Edits to a nanobody against a Clostridium peptidase A2 domain protein

The surface this nanobody covers is a patch of beta strands, bordered by loops and a bit of helix, on a peptidase A2 domain-containing protein from Clostridium. It offers hydrophobic side chains, exposed backbone and several acidic residues.

The target sequence: MINLRYQHKLLFCSLNLTIDNQLLHLENVLLDTGSATTLINSDYIHFDGNEELVNVHGVGGYESVLMKPFRSISINDSTVHDVLLCVGEMDYGIHIDLLIGLDLLKTLNADISIKNMCLEFSNY

The starting nanobody: EVQLVESGGGLVQPGGSLTLSCAASGFTFSRAAMAWYRQAPGKKRELVAGIRIGGRTTYMDSVKGRFTISRDNAKNSVYLQMNSLRAEDTAVYYCAAIEASDSQEQYWGQGTLVTVSS

A model of the two together, with the target as the first chain:
């Protein structure tokens, strides 16, 4: 169970991300069901040359970003294989470490409770 | 017709410098992210550096601090300044672009050869 915080009129959480064999403690994770794709702040990315130019769609239109494939990532105790993460600067007027979009929420079988202000992942 | 034309490749000694240029036409350059990729013989093509519409840059770790990507929207051109060159930098260097749109079409140049050898 992950507690959601209502901050800046948006839903945030804290979680642990294991990426490139490095454990990151992320405090500013934005939960965004309105985004088709998950974006990670470029500050956390090791660029090894496997990155591709792609367009991503947001409410304000299309943005050209780098996309990095990962053999696996872990979010808290959940491991996801063969994941594509887009790399964003996320200049939103506040610092965002990770924006969790619908691609990752679906893969993790997420349950979102606005009533209880929590996010849960399941392995069904 | 979209064209990306690289130039500036050649033979250089280790520790030397080269500047690659890429002249672009046939799309709205100021709305495109640009990148340099390279491919050495027998290896996969790999990202070297990227520059976004707003001018923010990214670099592969092995070139960070040695290479600098830049763009000139008035000349529809992107550049790669390569310093402190090493034998491992020997490759064909490709200019690549994607215009911000609902398309995922990438544009590629024909490449320019950089050889770093004594």
């Amino acid at each position: 169970m992950i507690n959601l915080r209502y901050q800046h009129k948006l839903l945030f959480c804290s979680l642990n991300l294991t990426i490139d064999n490095q454990l990151l403690h992320l405090e500013n994770v934005l939960l965004d069901t309105g985004s088709a794709t998950t974006l990670i702040n470029s500050d956390y990315i090791h660029f090894d040359g496997n990155e591709e130019l792609v367009n991503v769609h947001g409410v304000g239109g299309y943005e050209s970003v780098l996309m990095k494939p990962f053999r696996s990532i872990s979010i808290n105790d959940s491991t996801v294989h063969d994941v594509l993460l887009c790399v964003g600067e996320m200049d939103y007027g506040i610092h965002i470490d990770l924006l969790i979009g619908l691609d990752l929420l679906k893969t993790l079988n997420a349950d979102i409770s606005i009533k209880n202000m929590c996010l849960e992942f399941s392995n069904y | 017709e979209v064209q990306l034309v690289e130039s500036g490749g050649g033979l250089v000694q280790p520790g030397g410098s080269l500047t690659l240029s890429c002249a672009a036409s046939g799309f709205t350059f100021s709305r495109a992210a640009m990148a340099w990729y390279r491919q050495a013989p027998g290896k996969k093509r790999e990202l070297v550096a990227g520059i976004r519409i707003g001018g923010r840059t990214t670099y592969m770790d092995s070139v960070k601090g040695r290479f600098t990507i830049s763009r000139d929207n008035a000349k529809n051109s992107v550049y790669l300044q390569m310093n402190s060159l090493r034998a491992e930098d020997t490759a064909v260097y490709y200019c690549a672009a994607i215009e911000a749109s609902d398309s995922q079409e990438q544009y590629w140049g024909q490449g320019t050869l950089v050889t770093v050898s004594s």

Every structure and binding effect here comes from computation, with nothing measured. Residues are numbered sequentially along each chain, without an antibody numbering scheme.

At the start, the binder's framework lies against the target loop from H46 to E51, CDR2 reaches toward target V65 and E89, and CDR3 meets the strands carrying target L53, N55 and S64. Each variant is made from the best design so far, the reference, and compared with it. Edits carry forward only when a variant becomes the reference.

1. What does A100→Y do in CDR3, where the alanine's backbone hydrogen-bonds to target S64? It is predicted to impair binding. The tyrosine lies against target Y62 and E63 and bonds to the Y62 backbone, but the S64 bond disappears, as does one between binder Y37 and target E51. The new contacts apparently don't repay those losses.

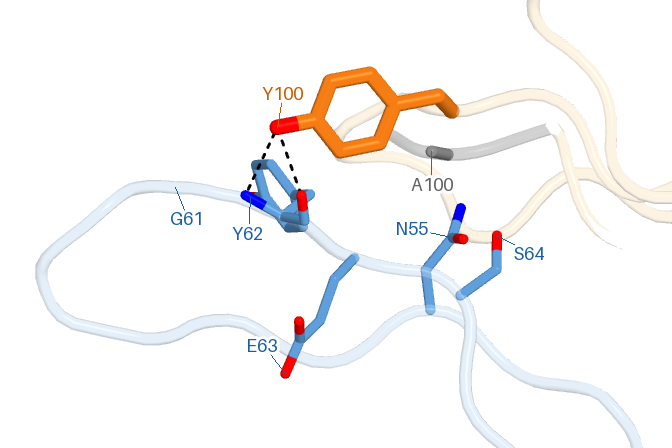
A100→Y near target Y62, E63 and S64, with the old side chain gray, the new one orange and target residues blue. Each close-up shows one of several predicted models, with close polar atoms joined by dashes; the description keeps to bonds found in a majority of the models.

2. Next door, binder S101 makes a backbone hydrogen bond to target N55, so how does S101→Y fare? Predicted binding is weaker. The tyrosine only grazes target Y62, the N55 bond is gone and framework contacts shift. The ring may be hard to fit without displacing the loop.

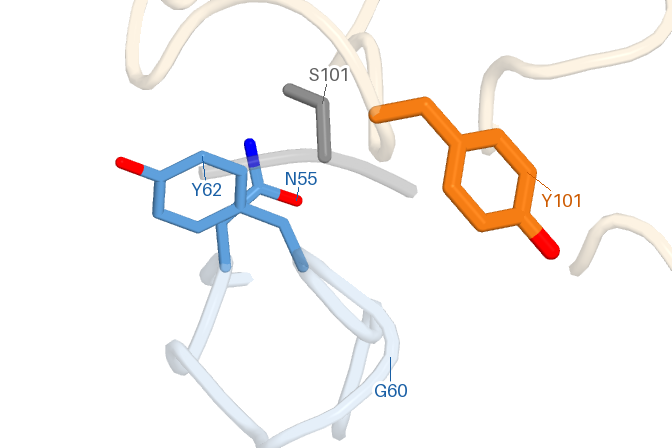
S101→Y with target N55, G60 and Y62.

3. What about Q104→F, replacing a glutamine that rests on target N55 and bonds to its backbone? The edit is computed to be unfavorable. Phenylalanine hardly reaches N55, and its side chain cannot form hydrogen bonds, which suggests that the amide matters here.

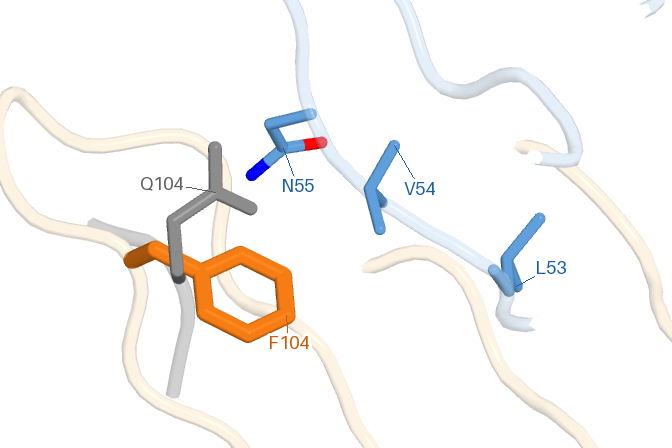
Q104→F beside target L53, V54 and N55.

4. In CDR2, R52 touches target V65 and forms a salt bridge with E89. What follows from R52→N? It is predicted to impair binding. The asparagine keeps no lasting contact with the target, probably because it is too short to span the gap.

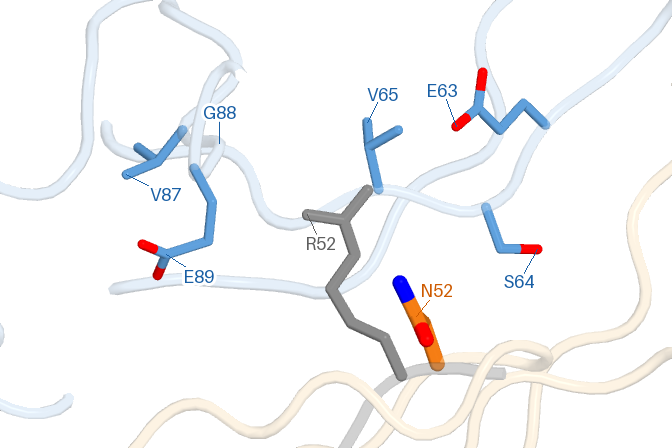
R52→N with target V65, V87 and E89.

5. How does reversing a charge with R56→E play out, where the arginine lies against target E89? Predicted binding is weaker. The glutamate bonds to the E89 backbone but brings two negative charges together, so repulsion is a likely cause.

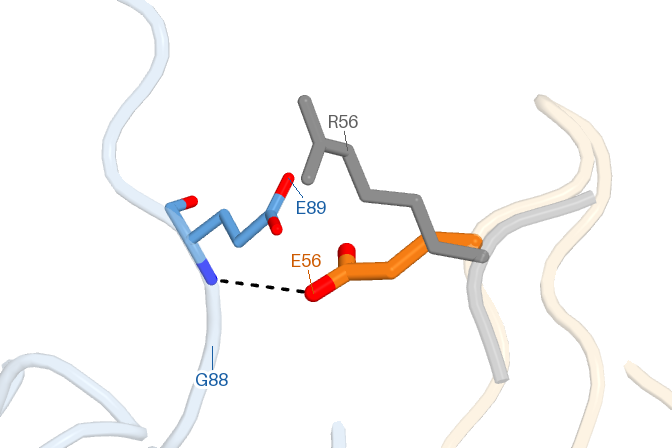
R56→E beside target G88 and E89.

6. Binder A33 brushes target L53 and S64, and binder A97 just grazes L53. What happens with A33→T and A97→L together? The pair is computed to be strongly unfavorable. T33 contacts L53 and hydrogen-bonds to S64, while L97 finds no stable target partner. These contacts don't explain the drop, and neither edit can be blamed alone.

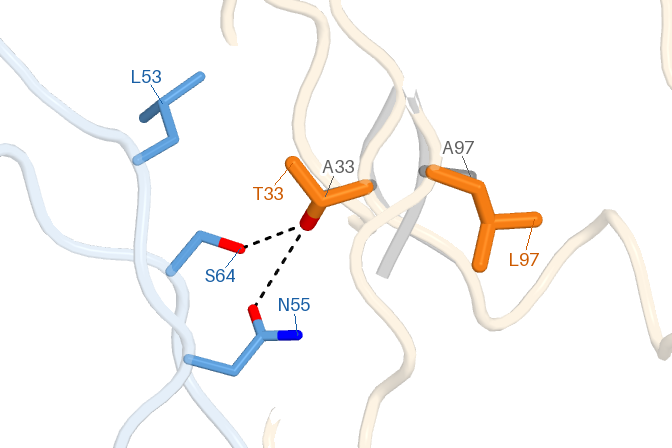
A33→T and A97→L near target L53, N55 and S64, with the old binder laid onto the new pose.

7. And what of A33→L alone, at that same CDR1 alanine on the fringe of target L53 and S64? It is predicted to improve binding and becomes the reference. The leucine settles against target L53, S64 and V65, while binder Y37 and Q106 also gain contact with L53. The larger hydrophobic side chain plausibly fills space that alanine leaves empty.

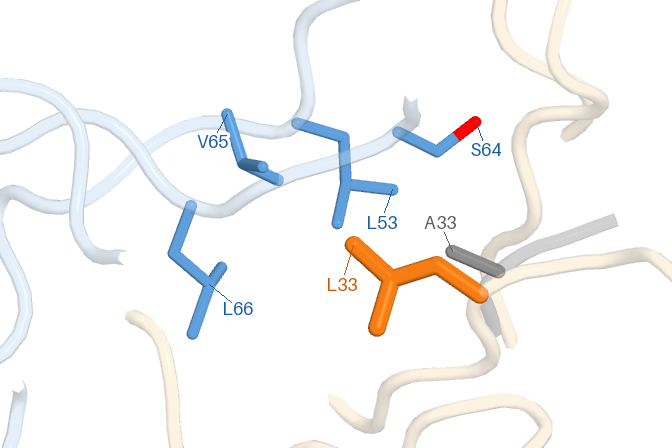
A33→L among target L53, S64, V65 and L66.

8. Binder R52 now forms salt bridges with target E63 and E89 and bonds to the backbone of S64 and V87. What does R52→Y do? Predicted binding is stronger, and the edit joins L33 in the reference. The tyrosine lies across target V65, L66, G88 and E89 and bonds to the backbone of L66 and V87, while binder G54 gains a backbone bond to E89. Covering this partly hydrophobic patch seems worth more than the salt bridges given up.

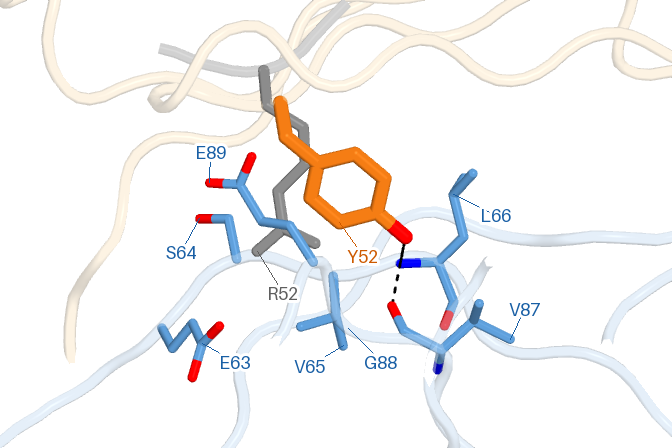
R52→Y with target E63, V65, L66, V87 and E89.

9. Binder Q106 touches target L53 and bonds to its backbone, so what comes of Q106→M? Predicted binding is about the same, and the reference stands. Methionine keeps the contact without the hydrogen bond. Added packing elsewhere, including binder A35 against L53, may offset the loss.

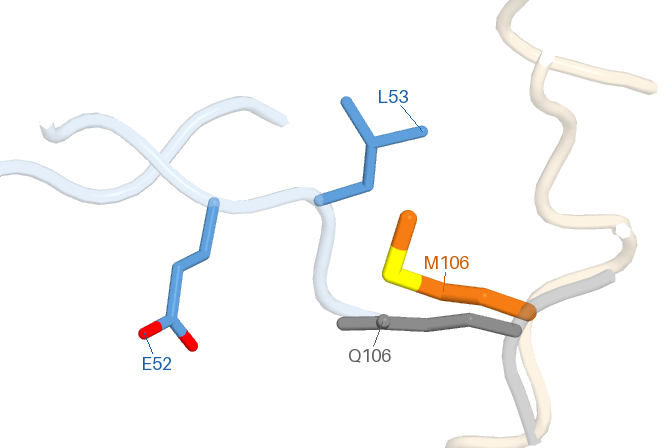
Q106→M beside target E52 and L53.

10. What does Y52→N do, replacing the ring that spans target V65, L66, G88 and E89? It is predicted to impair binding severely. The nanobody adopts a different pose, with N52 bonding to the backbone of target N50 and E51. Together with variant 4, this suggests that position 52 needs a large side chain to anchor CDR2.

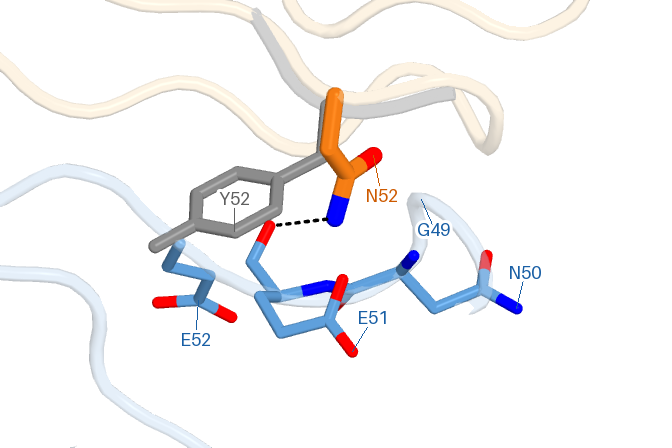
Y52→N near target N50 and E51, with the old binder laid onto the new pose.

11. Back at the serine whose backbone bonds to target N55, how does S101→L fare? The edit is computed to be roughly neutral, so serine stays. Leucine preserves the bond that tyrosine loses in variant 2, hinting that the backbone does the work here.

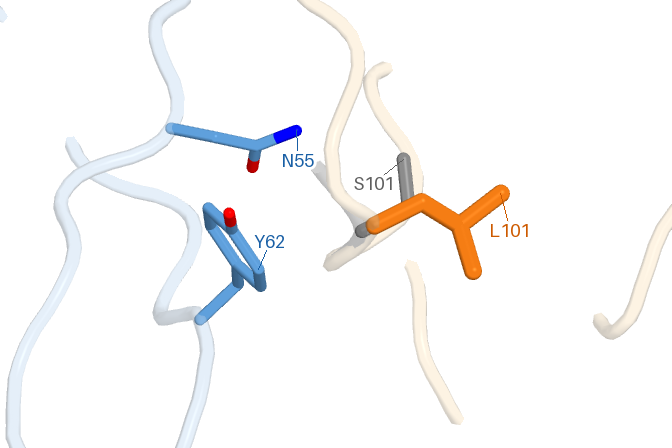
S101→L with target N55 and Y62.

12. Binder A100 now touches target E63 as well as bonding to S64. What is the effect of A100→Q? Predicted binding hardly moves, and the edit is left behind. Glutamine contacts target Y62 and bonds to its backbone. Unlike tyrosine in variant 1, it retains this position's S64 bond, which may be why it is tolerated, though binder I98 loses its own bond to S64.

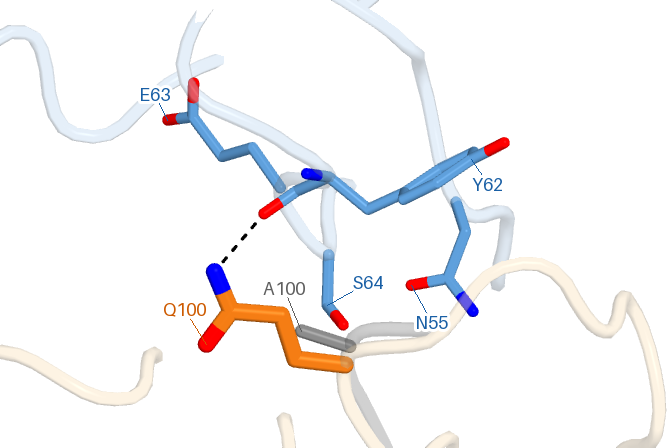
A100→Q near target Y62, E63 and S64.

13. What about I98→H, where isoleucine lies along target L53, V54 and N55 and makes a backbone bond to S64? This is computed to be unfavorable. Histidine keeps those contacts, but binder A100 loses its S64 bond. A flat, polar ring may suit this spot less well than a branched hydrocarbon.

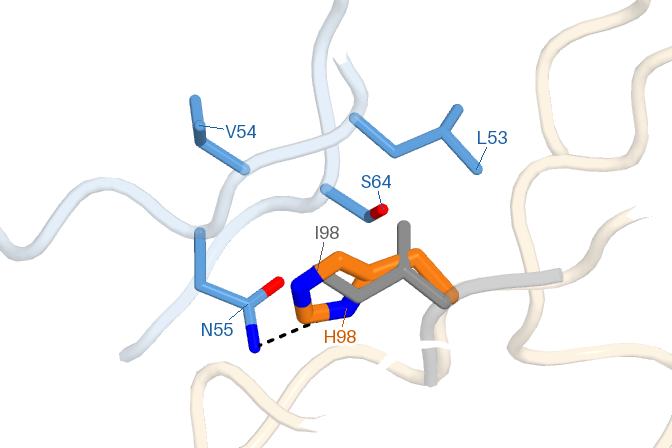
I98→H with target L53, V54, N55 and S64.

14. Binder D102 leans on target Y62, so what does D102→F bring? Predicted binding is essentially unchanged, and aspartate stays. Phenylalanine rests on the same tyrosine, suggesting that neither charge nor an aromatic ring is decisive here.

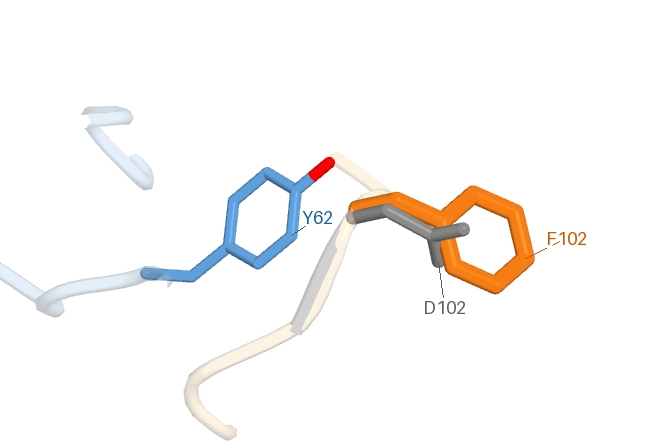
D102→F beside target Y62.

15. Binder R56 now hydrogen-bonds to target S42 and E89 and forms a salt bridge with D43, while binder S101 holds target N55 through its backbone. How do R56→K and S101→Q fare together? They are predicted to improve binding, and both enter the reference. Lysine keeps the S42 and D43 interactions and adds a bond to N41, still touching E89 but no longer bonding to it. Q101 keeps the N55 bond, and binder D102 gains one to target Y62. Lysine may fit this polar corner better, but neither edit is tested alone.

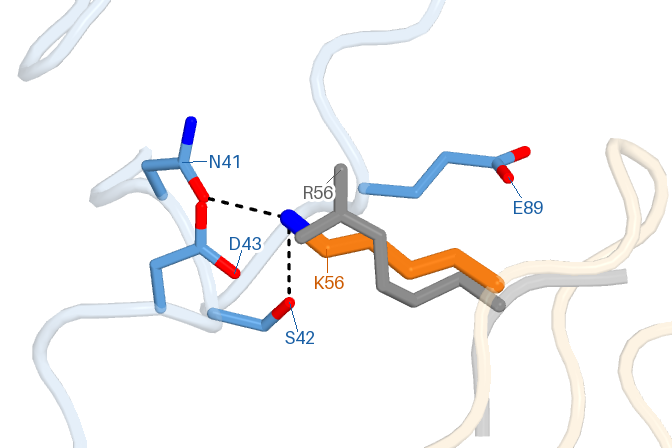
R56→K among target N41, S42, D43 and E89.

16. What happens with G54→S and K56→R, where the glycine backbone bonds to target E89 and the lysine engages N41, S42, D43 and E89? Predicted binding is weaker. Both new residues keep those contacts, and each adds a hydrogen bond to E89, so the contacts don't account for the result. The loop might need glycine's flexibility, but the two edits cannot be separated.

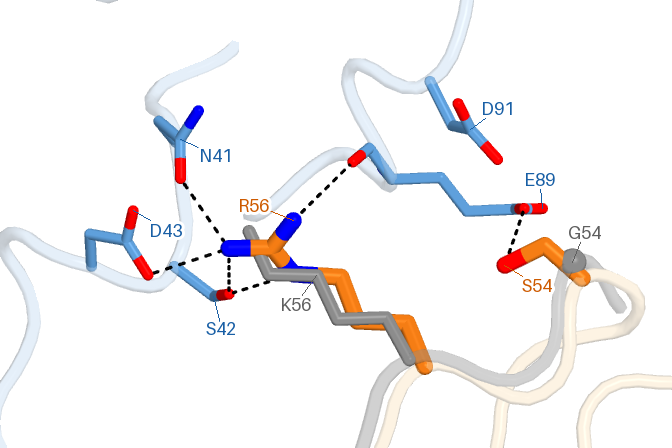
G54→S and K56→R with target N41, S42, D43 and E89.

17. How does Q101→T compare, given the glutamine's backbone bond to target N55? It is computed to make little difference, so glutamine stays. Threonine holds the same bond, although binder D102 loses its hydrogen bond to target Y62. Again, position 101 appears tolerant while its backbone stays engaged.

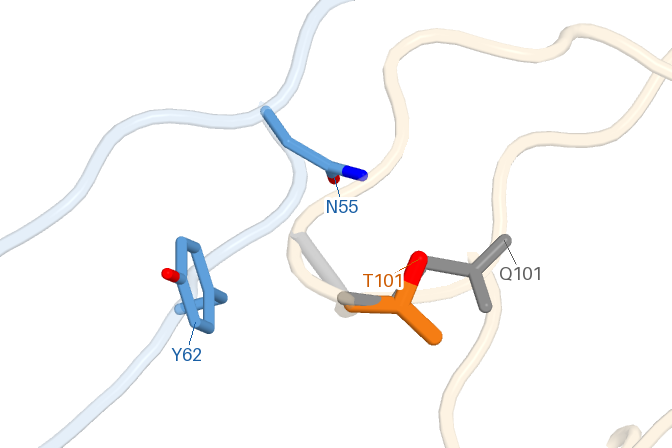
Q101→T with target N55 and Y62.

The best design overall is variant 15, which carries A33→L, R52→Y, R56→K and S101→Q. Its predicted binding is far stronger than that of the starting nanobody, and its interface is modelled with confidence.

Its sequence: EVQLVESGGGLVQPGGSLTLSCAASGFTFSRALMAWYRQAPGKKRELVAGIYIGGKTTYMDSVKGRFTISRDNAKNSVYLQMNSLRAEDTAVYYCAAIEAQDSQEQYWGQGTLVTVSS

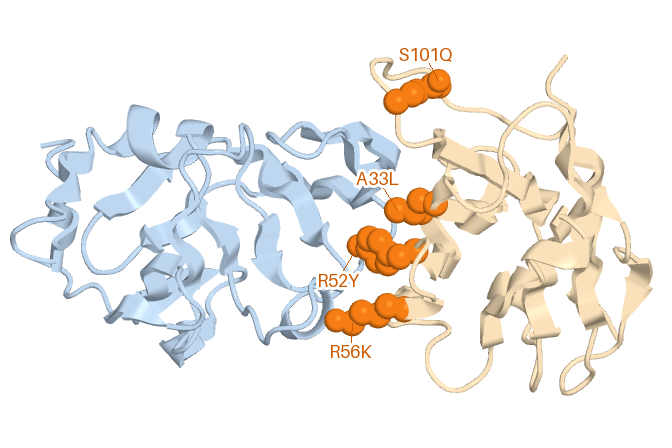
The whole final complex, with the target pale blue, the binder pale orange and side chains that differ from the start as orange spheres.

For this target, the predictions favor covering the patch around its V65 and L66 with a hydrophobic leucine at binder position 33 and a tyrosine at 52, which also bonds to the target backbone. At binder position 56 they favor a positive side chain facing target D43 and E89, with the best design pairing lysine there with glycine at 54.

In CDR3, they favor isoleucine at 98, glutamine at 104 and intact backbone bonds to target N55 and S64. Binder positions 100, 101, 102 and 106 allow some variety. Framework residues Y37, L47 and D61 hold the target loop from H46 to E51, though no variant tests them. The predictions argue against a short asparagine at 52, an acid at 56, histidine at 98, and bulky aromatics at 100, 101 or 104 that cost the loop its hydrogen bonds.